Designing a nanobody against a DUF7344 domain-containing protein

The target, a DUF7344 domain-containing protein from Halomicroarcula: MAAQRSEPGPDELPERVVSDFLSADTCRVALSILDERGEPMVVEDLATAVVAARDDVAASDVTDGDRAAVCEELYDEHIPKLTATGVLSYDSMLGTVTLLRRGLVGRGRA

The starting nanobody, numbered sequentially along its chain: QVQLQESGGGLVQAGGSLRLSCAASGITLSRSVLAWYRQTPGKQRERIAIIFNDGGTDYVDSVKGRFTISRDDAKNTMYLQMNSLIPEDTAVYYCNLAGFRGPRPLDFWGRGTQVTVSS

The predicted pose of the binder on its target:
Amino acid sequence: MAAQRSEPGPDELPERVVSDFLSADTCRVALSILDERGEPMVVEDLATAVVAARDDVAASDVTDGDRAAVCEELYDEHIPKLTATGVLSYDSMLGTVTLLRRGLVGRGRA
Amino acid sequence: QVQLQESGGGLVQAGGSLRLSCAASGITLSRSVLAWYRQTPGKQRERIAIIFNDGGTDYVDSVKGRFTISRDDAKNTMYLQMNSLIPEDTAVYYCNLAGFRGPRPLDFWGRGTQVTVSS
Repeated sequence: MAAQRSEPGPDELPERVVSDFLSADTCRVALSILDERGEPMVVEDLATAVVAARDDVAASDVTDGDRAAVCEELYDEHIPKLTATGVLSYDSMLGTVTLLRRGLVGRGRA
Repeated sequence: QVQLQESGGGLVQAGGSLRLSCAASGITLSRSVLAWYRQTPGKQRERIAIIFNDGGTDYVDSVKGRFTISRDDAKNTMYLQMNSLIPEDTAVYYCNLAGFRGPRPLDFWGRGTQVTVSS
């Protein structure tokens, strides 16, 4: 576990910051999946679900290559900013992400 | 060996400007989230500016419009341009790097640099 911070992120995110998160398809789809599931997900399983939704295929049909590419994108591009803003938490022992702020996907429609 | 080193702090009169730098060694800044924090005695460390790995930024209200965070990944350095300084900006300023190497979370801090704004 990383050292616990005593300083929380902002409780409310500006609409512009939320819109920036939702402008990346991988990020938007990942947040929608987490919001629908309502429970922690292993990042590799989240990556599979993202590919499945993107390509409109069953999770069992997702290739190892496509899952790995999305998993890398999640770790490299999205999870850092999502954890830094308090949208997600990451558990390094389990390799899971937990959505801490629900309903973000709907905020980007305006 | 990852190290973050702040520089550019010092004494400045109210209304003045300073530019803080945070140079990283042992890690590249690309793909990382970078932030500036400040701390006054007896208070918790406050994040005042953040720049995301995609270049987006956010600020606390007390510095918005006066401070600008930026990154130069080619020089492996982050900056905080501080304009229109007021005595309330007096603090120790810390740089922070957060991110991931694969599933391993990263969280590194500099030693801090003092900024003192005299009236």

Every structure and outcome here is computed rather than measured, with the effect of each mutation inferred from a prediction of the complex.

1. What happens when CDR3 of the starting nanobody takes the mutations F100T and G102Y? Result: the variant is a far poorer predicted binder, and the starting design remains the current lead. In the lead, F100 lies against the target's Y75, I79, P80 and Y90, while G102 only grazes the target's Y75. The variant has no reliable pose, so its contacts cannot be read. Threonine is probably too small and polar to replace a ring on this greasy patch, and tyrosine may crowd a turn that glycine allows, but either mutation could be responsible.

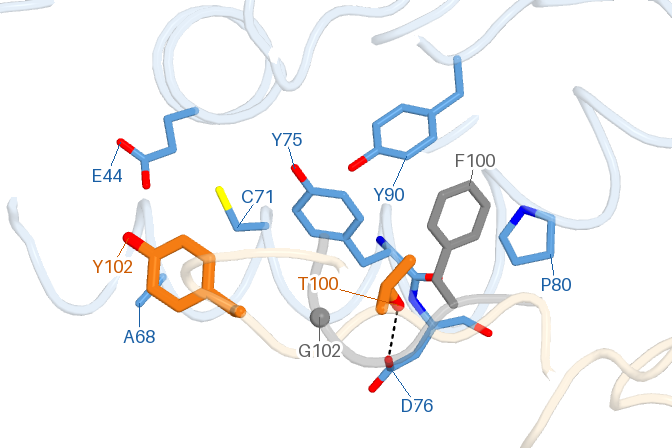
F100T and G102Y near the target's Y75, P80 and Y90, with old side chains in gray, new ones in orange and target residues in blue. These views use one predicted model apiece and draw its polar contacts as dashes; some don't hold up in repeat predictions, and the text doesn't count them.

2. How does the nanobody respond to G99S and D107L, also in CDR3? Result: this pair gives a much poorer predicted binder and is dropped. In the current lead, G99 brushes the target's P80 and D107 forms a salt bridge with the target's R5. Leucine has no charge to offer that arginine, and serine adds a side chain where there may be little room. These remain inferences, because the variant cannot be placed on the target with confidence.

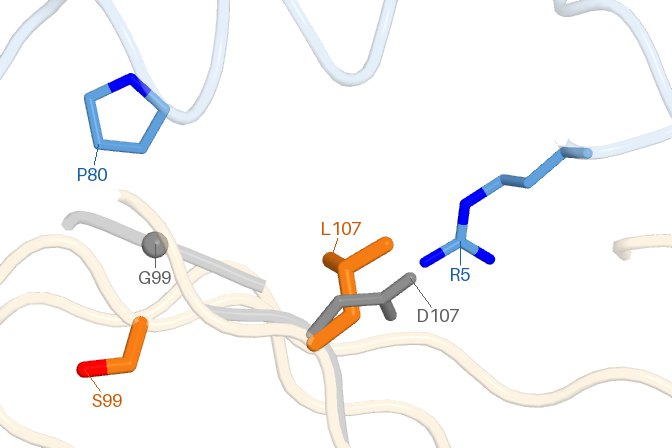
D107L and G99S with the target's R5 and P80, the variant laid onto the earlier design's pose.

3. What follows from R31K in CDR1 together with P103G in CDR3? Result: the variant is a far poorer predicted binder, with no dependable pose, and the current lead stays. The nanobody's R31 rests against the target's D76 and forms a salt bridge with it. P103 sits on the target's Y75, and its backbone makes a hydrogen bond to the target's Y90. Lysine keeps the positive charge, whereas glycine gives up both the ring and the stiffness of proline, which makes P103G the likelier suspect on chemical grounds.

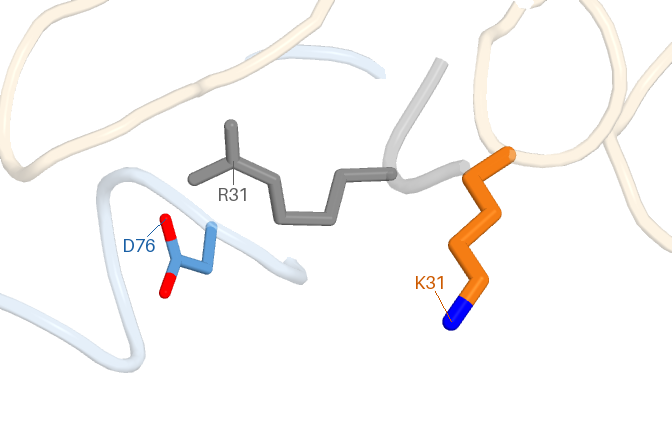
R31K beside the target's D76.

4. What if the same CDR1 position takes R31N, paired with D107W in CDR3? Result: it is a poorer predicted binder, so neither mutation is kept from this variant. Two salt bridges disappear. N31 only skims the target's D76 and P80, and W107 finds no lasting contact to replace the pairing with the target's R5. The backbone of the nanobody's T57 gains a hydrogen bond to the target's R16, but that apparently does not make up the difference. The cost cannot be divided between the two mutations.

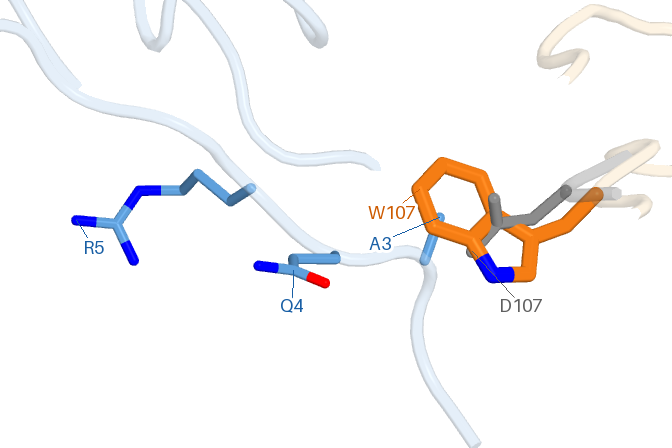
D107W near the target's A3, Q4 and R5.

5. How do F52Y and D54L fare in CDR2? Result: together they make a far poorer predicted binder, and the starting design is still the current lead. Y52 lies against the target's K81 and T85, just as F52 does. L54 gives up the salt bridge that D54 makes with the target's K81 and has only a glancing contact with the target's E77. The bridge from the nanobody's R31 to the target's D76 is lost too. A greasy leucine may be ill suited to these charged neighbours, though a cost from the new hydroxyl on Y52 cannot be excluded.

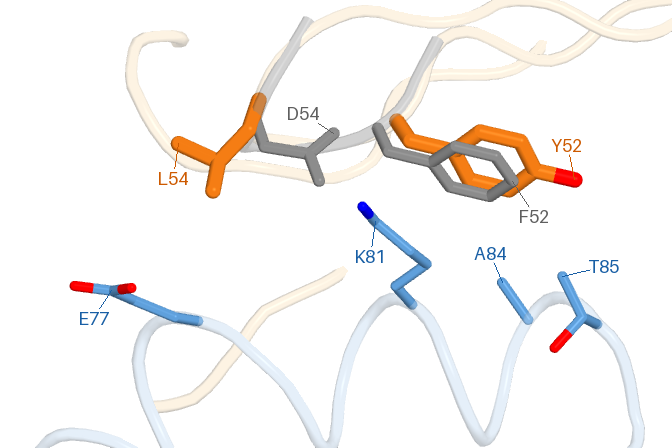
F52Y and D54L with the target's E77, K81, A84 and T85.

6. What comes of S30R in CDR1 combined with N53L in CDR2? Result: the combination is a much poorer predicted binder and is set aside. S30 has no persistent contact in the current lead, but N53 makes a hydrogen bond to the backbone of the target's E77. A leucine side chain cannot form such a bond, which offers one explanation. The variant's pose is too uncertain to show what the new arginine does.

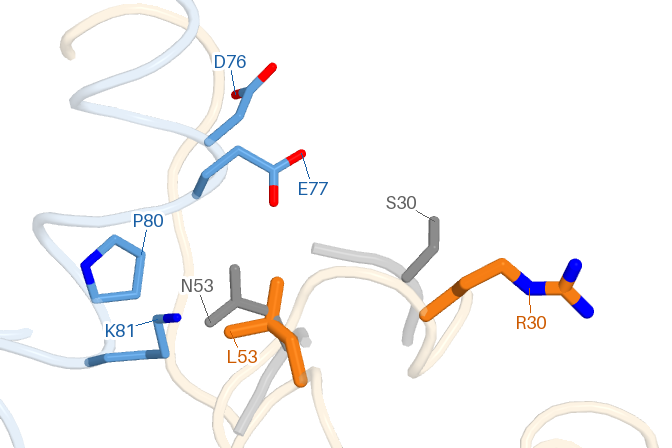
N53L and S30R near the target's D76, E77, P80 and K81.

7. What is the effect of V33P in CDR1 and F100W in CDR3? Result: the variant is a far poorer predicted binder, with no convincing placement, and the current lead is unchanged. V33 nestles against the target's P80 and K81, and F100 meets that same P80 as part of its hydrophobic patch. Proline removes a backbone hydrogen bond donor and may distort the strand leaving CDR1. Tryptophan remains aromatic but could be too large for the space that phenylalanine fills.

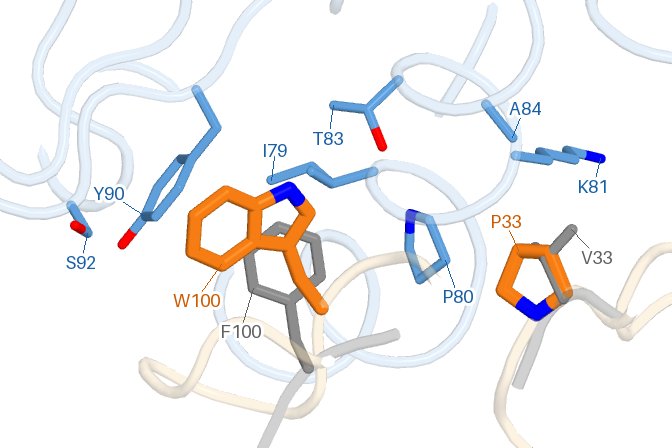
F100W and V33P with the target's I79, P80, K81 and Y90, the variant laid onto the earlier design's pose.

8. And V33M in CDR1, with G102R in CDR3? Result: this too is a far poorer predicted binder, and it is discarded. No trustworthy pose emerges. Methionine is longer and more flexible than the valine that fits against the target's P80 and K81, while arginine puts bulk and charge where glycine only just reaches the target's Y75. Both positions may need compact residues, and position 33 a regular backbone as well, but neither has been changed alone.

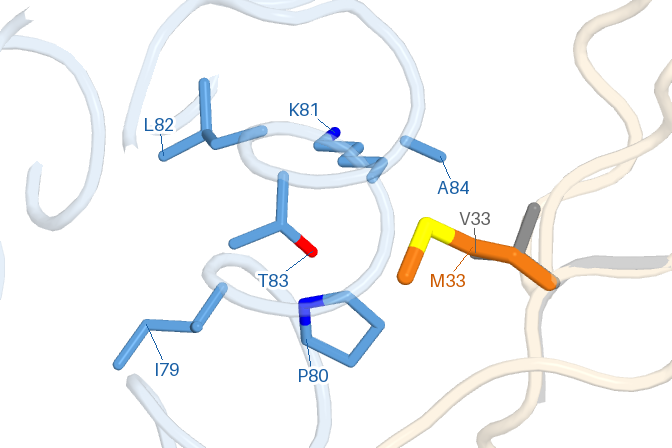
V33M near the target's P80, K81 and A84, the variant laid onto the earlier design's pose.

9. What happens when R31N in CDR1 is joined by D54S in CDR2? Result: the variant is a better predicted binder and becomes the current lead, carrying both mutations forward. N31 gives up the salt bridge to the target's D76 and only lightly touches D76, E77 and P80. S54 exchanges the salt bridge to the target's K81 for a hydrogen bond to the target's D20. The nanobody's F52 also gains packing against the target's V17 and F21.

Neither of these salt bridges is therefore essential to the prediction. A small, neutral, polar residue at 54 may let CDR2 settle closer to the helix bearing the target's D20, which aspartate would repel and the leucine of variant 5 could not hydrogen bond to. R31N also appears in the poorer variant 4, so its partner matters, but no variant shows what D54S does alone.

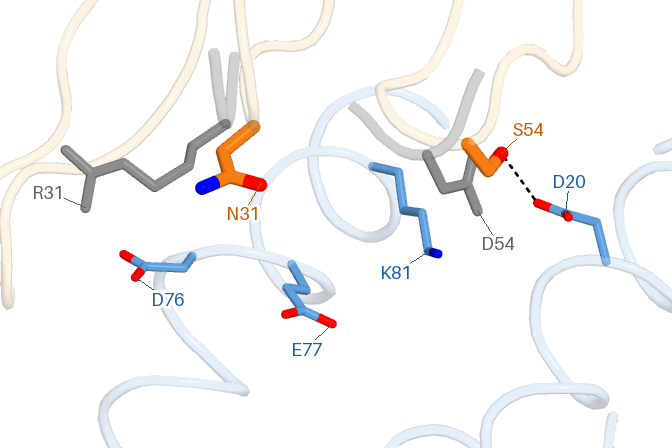
R31N and D54S with the target's D20, D76, E77 and K81.

10. Starting from this lead, what do N53D in CDR2 and F100I in CDR3 do? Result: they yield a far poorer predicted binder that lacks a reliable pose, and variant 9 remains the current lead. Unlike N53, aspartate cannot donate a hydrogen bond to the backbone of the target's E77, and it brings negative charge to an acidic stretch. Isoleucine is hydrophobic but lacks the flat ring that F100 spreads over the target's Y75, I79, P80 and Y90. Threonine, tryptophan and isoleucine at 100 all appear in much poorer variants, which suggests that shape matters there, although each comes with a second mutation.

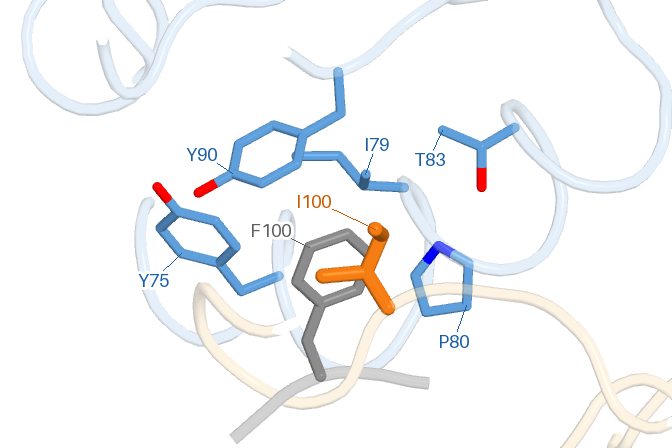
F100I among the target's Y75, I79, P80 and Y90.

11. What about the neighbouring CDR2 mutations T57F and D58N? Result: the variant is about as good a predicted binder as the current lead, which stays in place. F57 keeps the backbone hydrogen bond that T57 makes to the target's R16 and adds packing against that residue. N58 rests on the target's P14 as D58 does, but the salt bridge to R16 becomes a neutral hydrogen bond. The nanobody's N53 also loses its bond to the backbone of the target's E77. The gains and losses may roughly cancel, and this edge of the interface seems to tolerate some change.

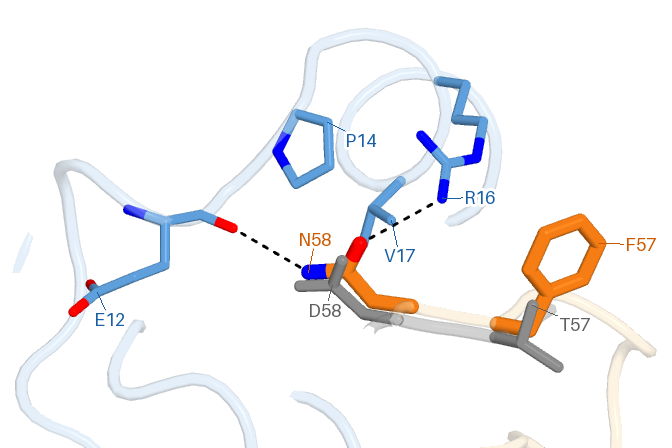
D58N and T57F near the target's P14, R16 and V17.

12. How does the lead respond to N31D in CDR1 and N96Q at the base of CDR3? Result: it becomes a far poorer predicted binder, so both mutations are dropped. Where N31 only skims the target's D76, E77 and P80, D31 presses against D76 and brings two negative charges together. Q96 loses the faint contact that N96 has with the target's R5. Repulsion is the more evident explanation, and it fits the presence of positive or neutral residues at 31 in both leads, though the longer glutamine could also disturb the loop.

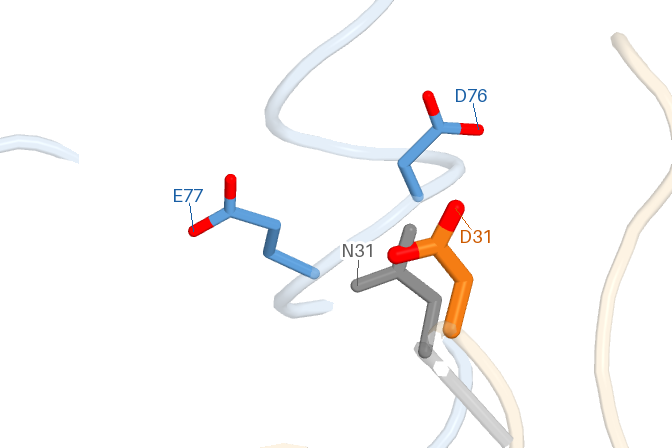
N31D beside the target's D76 and E77.

13. What results from pairing T28I in CDR1 with P103G in CDR3? Result: a much poorer predicted binder, which leaves the current lead in place. The variant settles into no dependable pose. T28 has no regular contact to lose, whereas P103 supplies packing on the target's Y75 and a backbone hydrogen bond to the target's Y90. Glycine could make that bond in principle, but a looser loop may not hold the backbone in position. The outcome echoes variant 3, where P103G has a different partner.

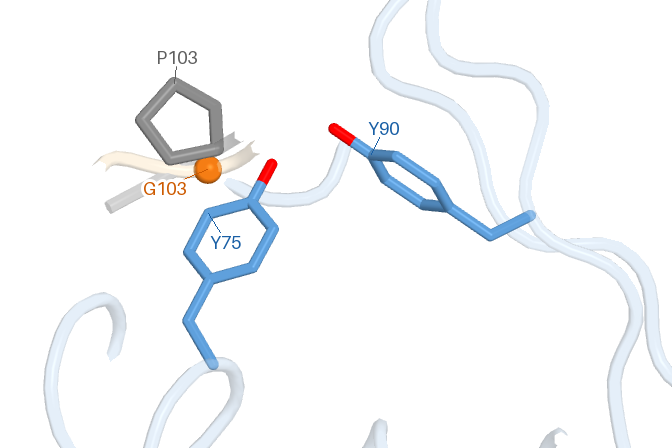
P103G with the target's Y75 and Y90, the variant laid onto the earlier design's pose.

14. Where do S54Q in CDR2 and P105A in CDR3 take the design? Result: the variant is a far poorer predicted binder and is not carried forward. In the current lead, S54 makes its hydrogen bond to the target's D20, and P105 lies against the target's Y90 and S92. Glutamine can form hydrogen bonds but may be too long for this gap, and alanine offers less surface and less rigidity than proline. With the variant's pose unresolved, neither explanation can be checked.

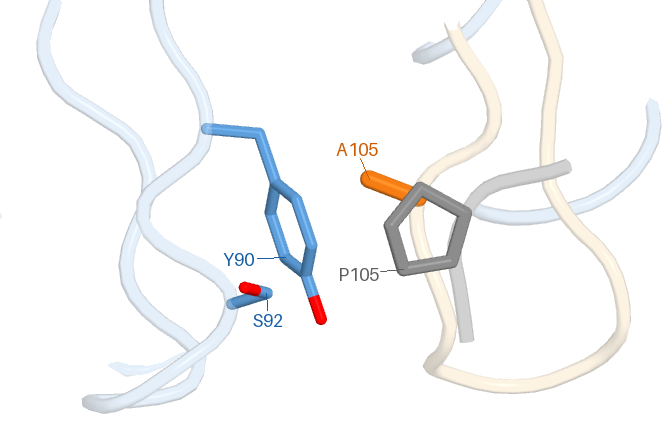
P105A near the target's Y90 and S92.

15. What happens when N53D in CDR2 and P103G in CDR3 come together? Result: the pair makes a far poorer predicted binder, again without a credible pose, and variant 9 is still the current lead. The mutations threaten the hydrogen bond from N53 to the backbone of the target's E77 and the hold of P103 on the target's Y75 and Y90. Each has already appeared in a much poorer variant, so the outcome is consistent with both being costly, but it does not separate them.

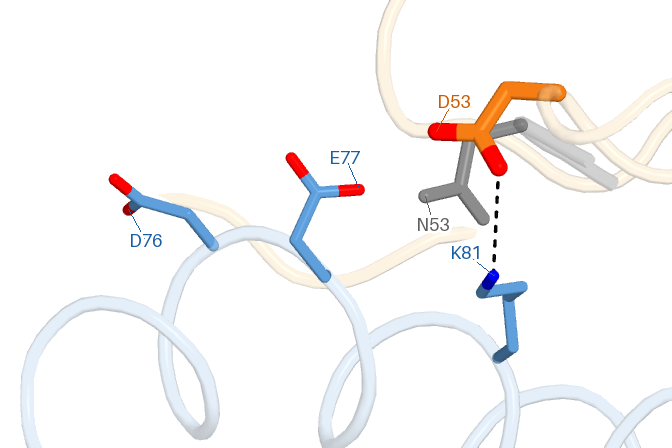
N53D near the target's D76, E77 and K81.

16. What do L29I and S32A do in CDR1? Result: the variant is a better predicted binder and becomes the current lead, with both mutations kept. Neither position has a sustained contact with the target before or after, so the contacts do not explain the gain. One or both may alter how CDR1 packs within the nanobody and supports the neighbouring V33, but that is conjecture.

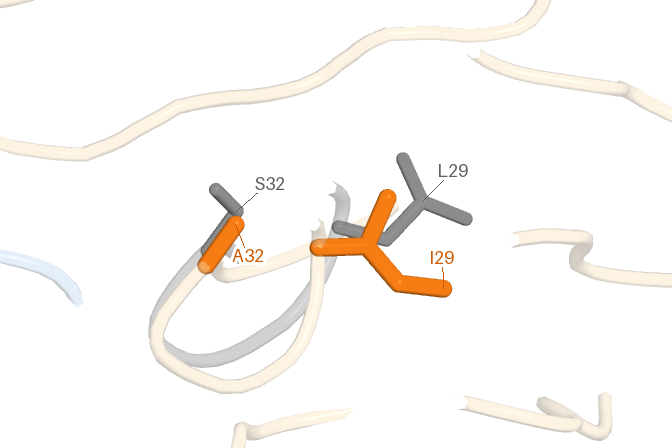
L29I and S32A, with no target residue close enough to be drawn.

The best design overall is variant 16, which carries L29I, R31N, S32A and D54S. It is a far better predicted binder than the starting nanobody, and its interface is modelled with confidence.

Its sequence is: QVQLQESGGGLVQAGGSLRLSCAASGITISNAVLAWYRQTPGKQRERIAIIFNSGGTDYVDSVKGRFTISRDDAKNTMYLQMNSLIPEDTAVYYCNLAGFRGPRPLDFWGRGTQVTVSS

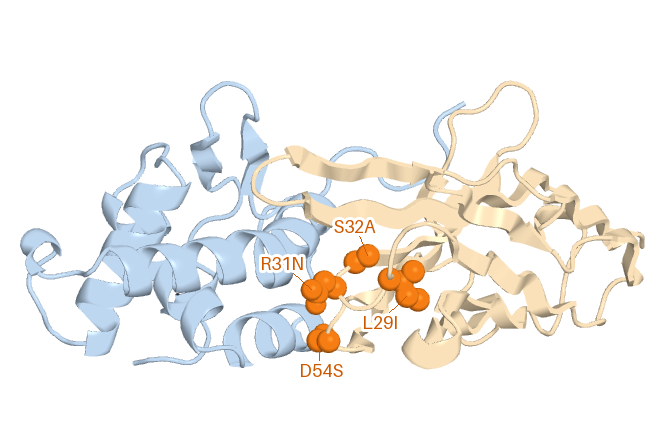
The whole final complex, with the target in pale blue, the nanobody in pale orange and the side chains that differ from the start as orange spheres.

What, then, does this target want from a binder? The predictions favor a close hydrophobic fit around the target's helix from Y75 to T85. On the nanobody, that means phenylalanine at 100 against the target's Y75, I79, P80 and Y90, a compact valine at 33 against P80 and K81, and phenylalanine at 52 reaching V17, F21, K81 and T85. Prolines at 103 and 105 extend the contact over the target's Y75, Y90 and S92, and probably keep CDR3 in shape.

Around this core, the predictions favor short, neutral hydrogen bonding residues, with the nanobody's N53 meeting the backbone of the target's E77 and S54 meeting D20. The framework residue R47 bonds to the backbone of the target's A84. T57 and D58 engage the target's R16, where some substitution appears tolerable. In CDR1, the preferred combination is I29, N31 and A32, although these make little or no direct contact.

The predictions argue against negative charge at nanobody positions 31 and 53, near the target's D76 and E77, and against leucine at 53 or long or greasy side chains at 54. They also discourage adding bulk at 102, loosening the CDR3 prolines, or replacing V33 and F100. Because every variant changes two residues, these preferences are inferred from pairs of mutations.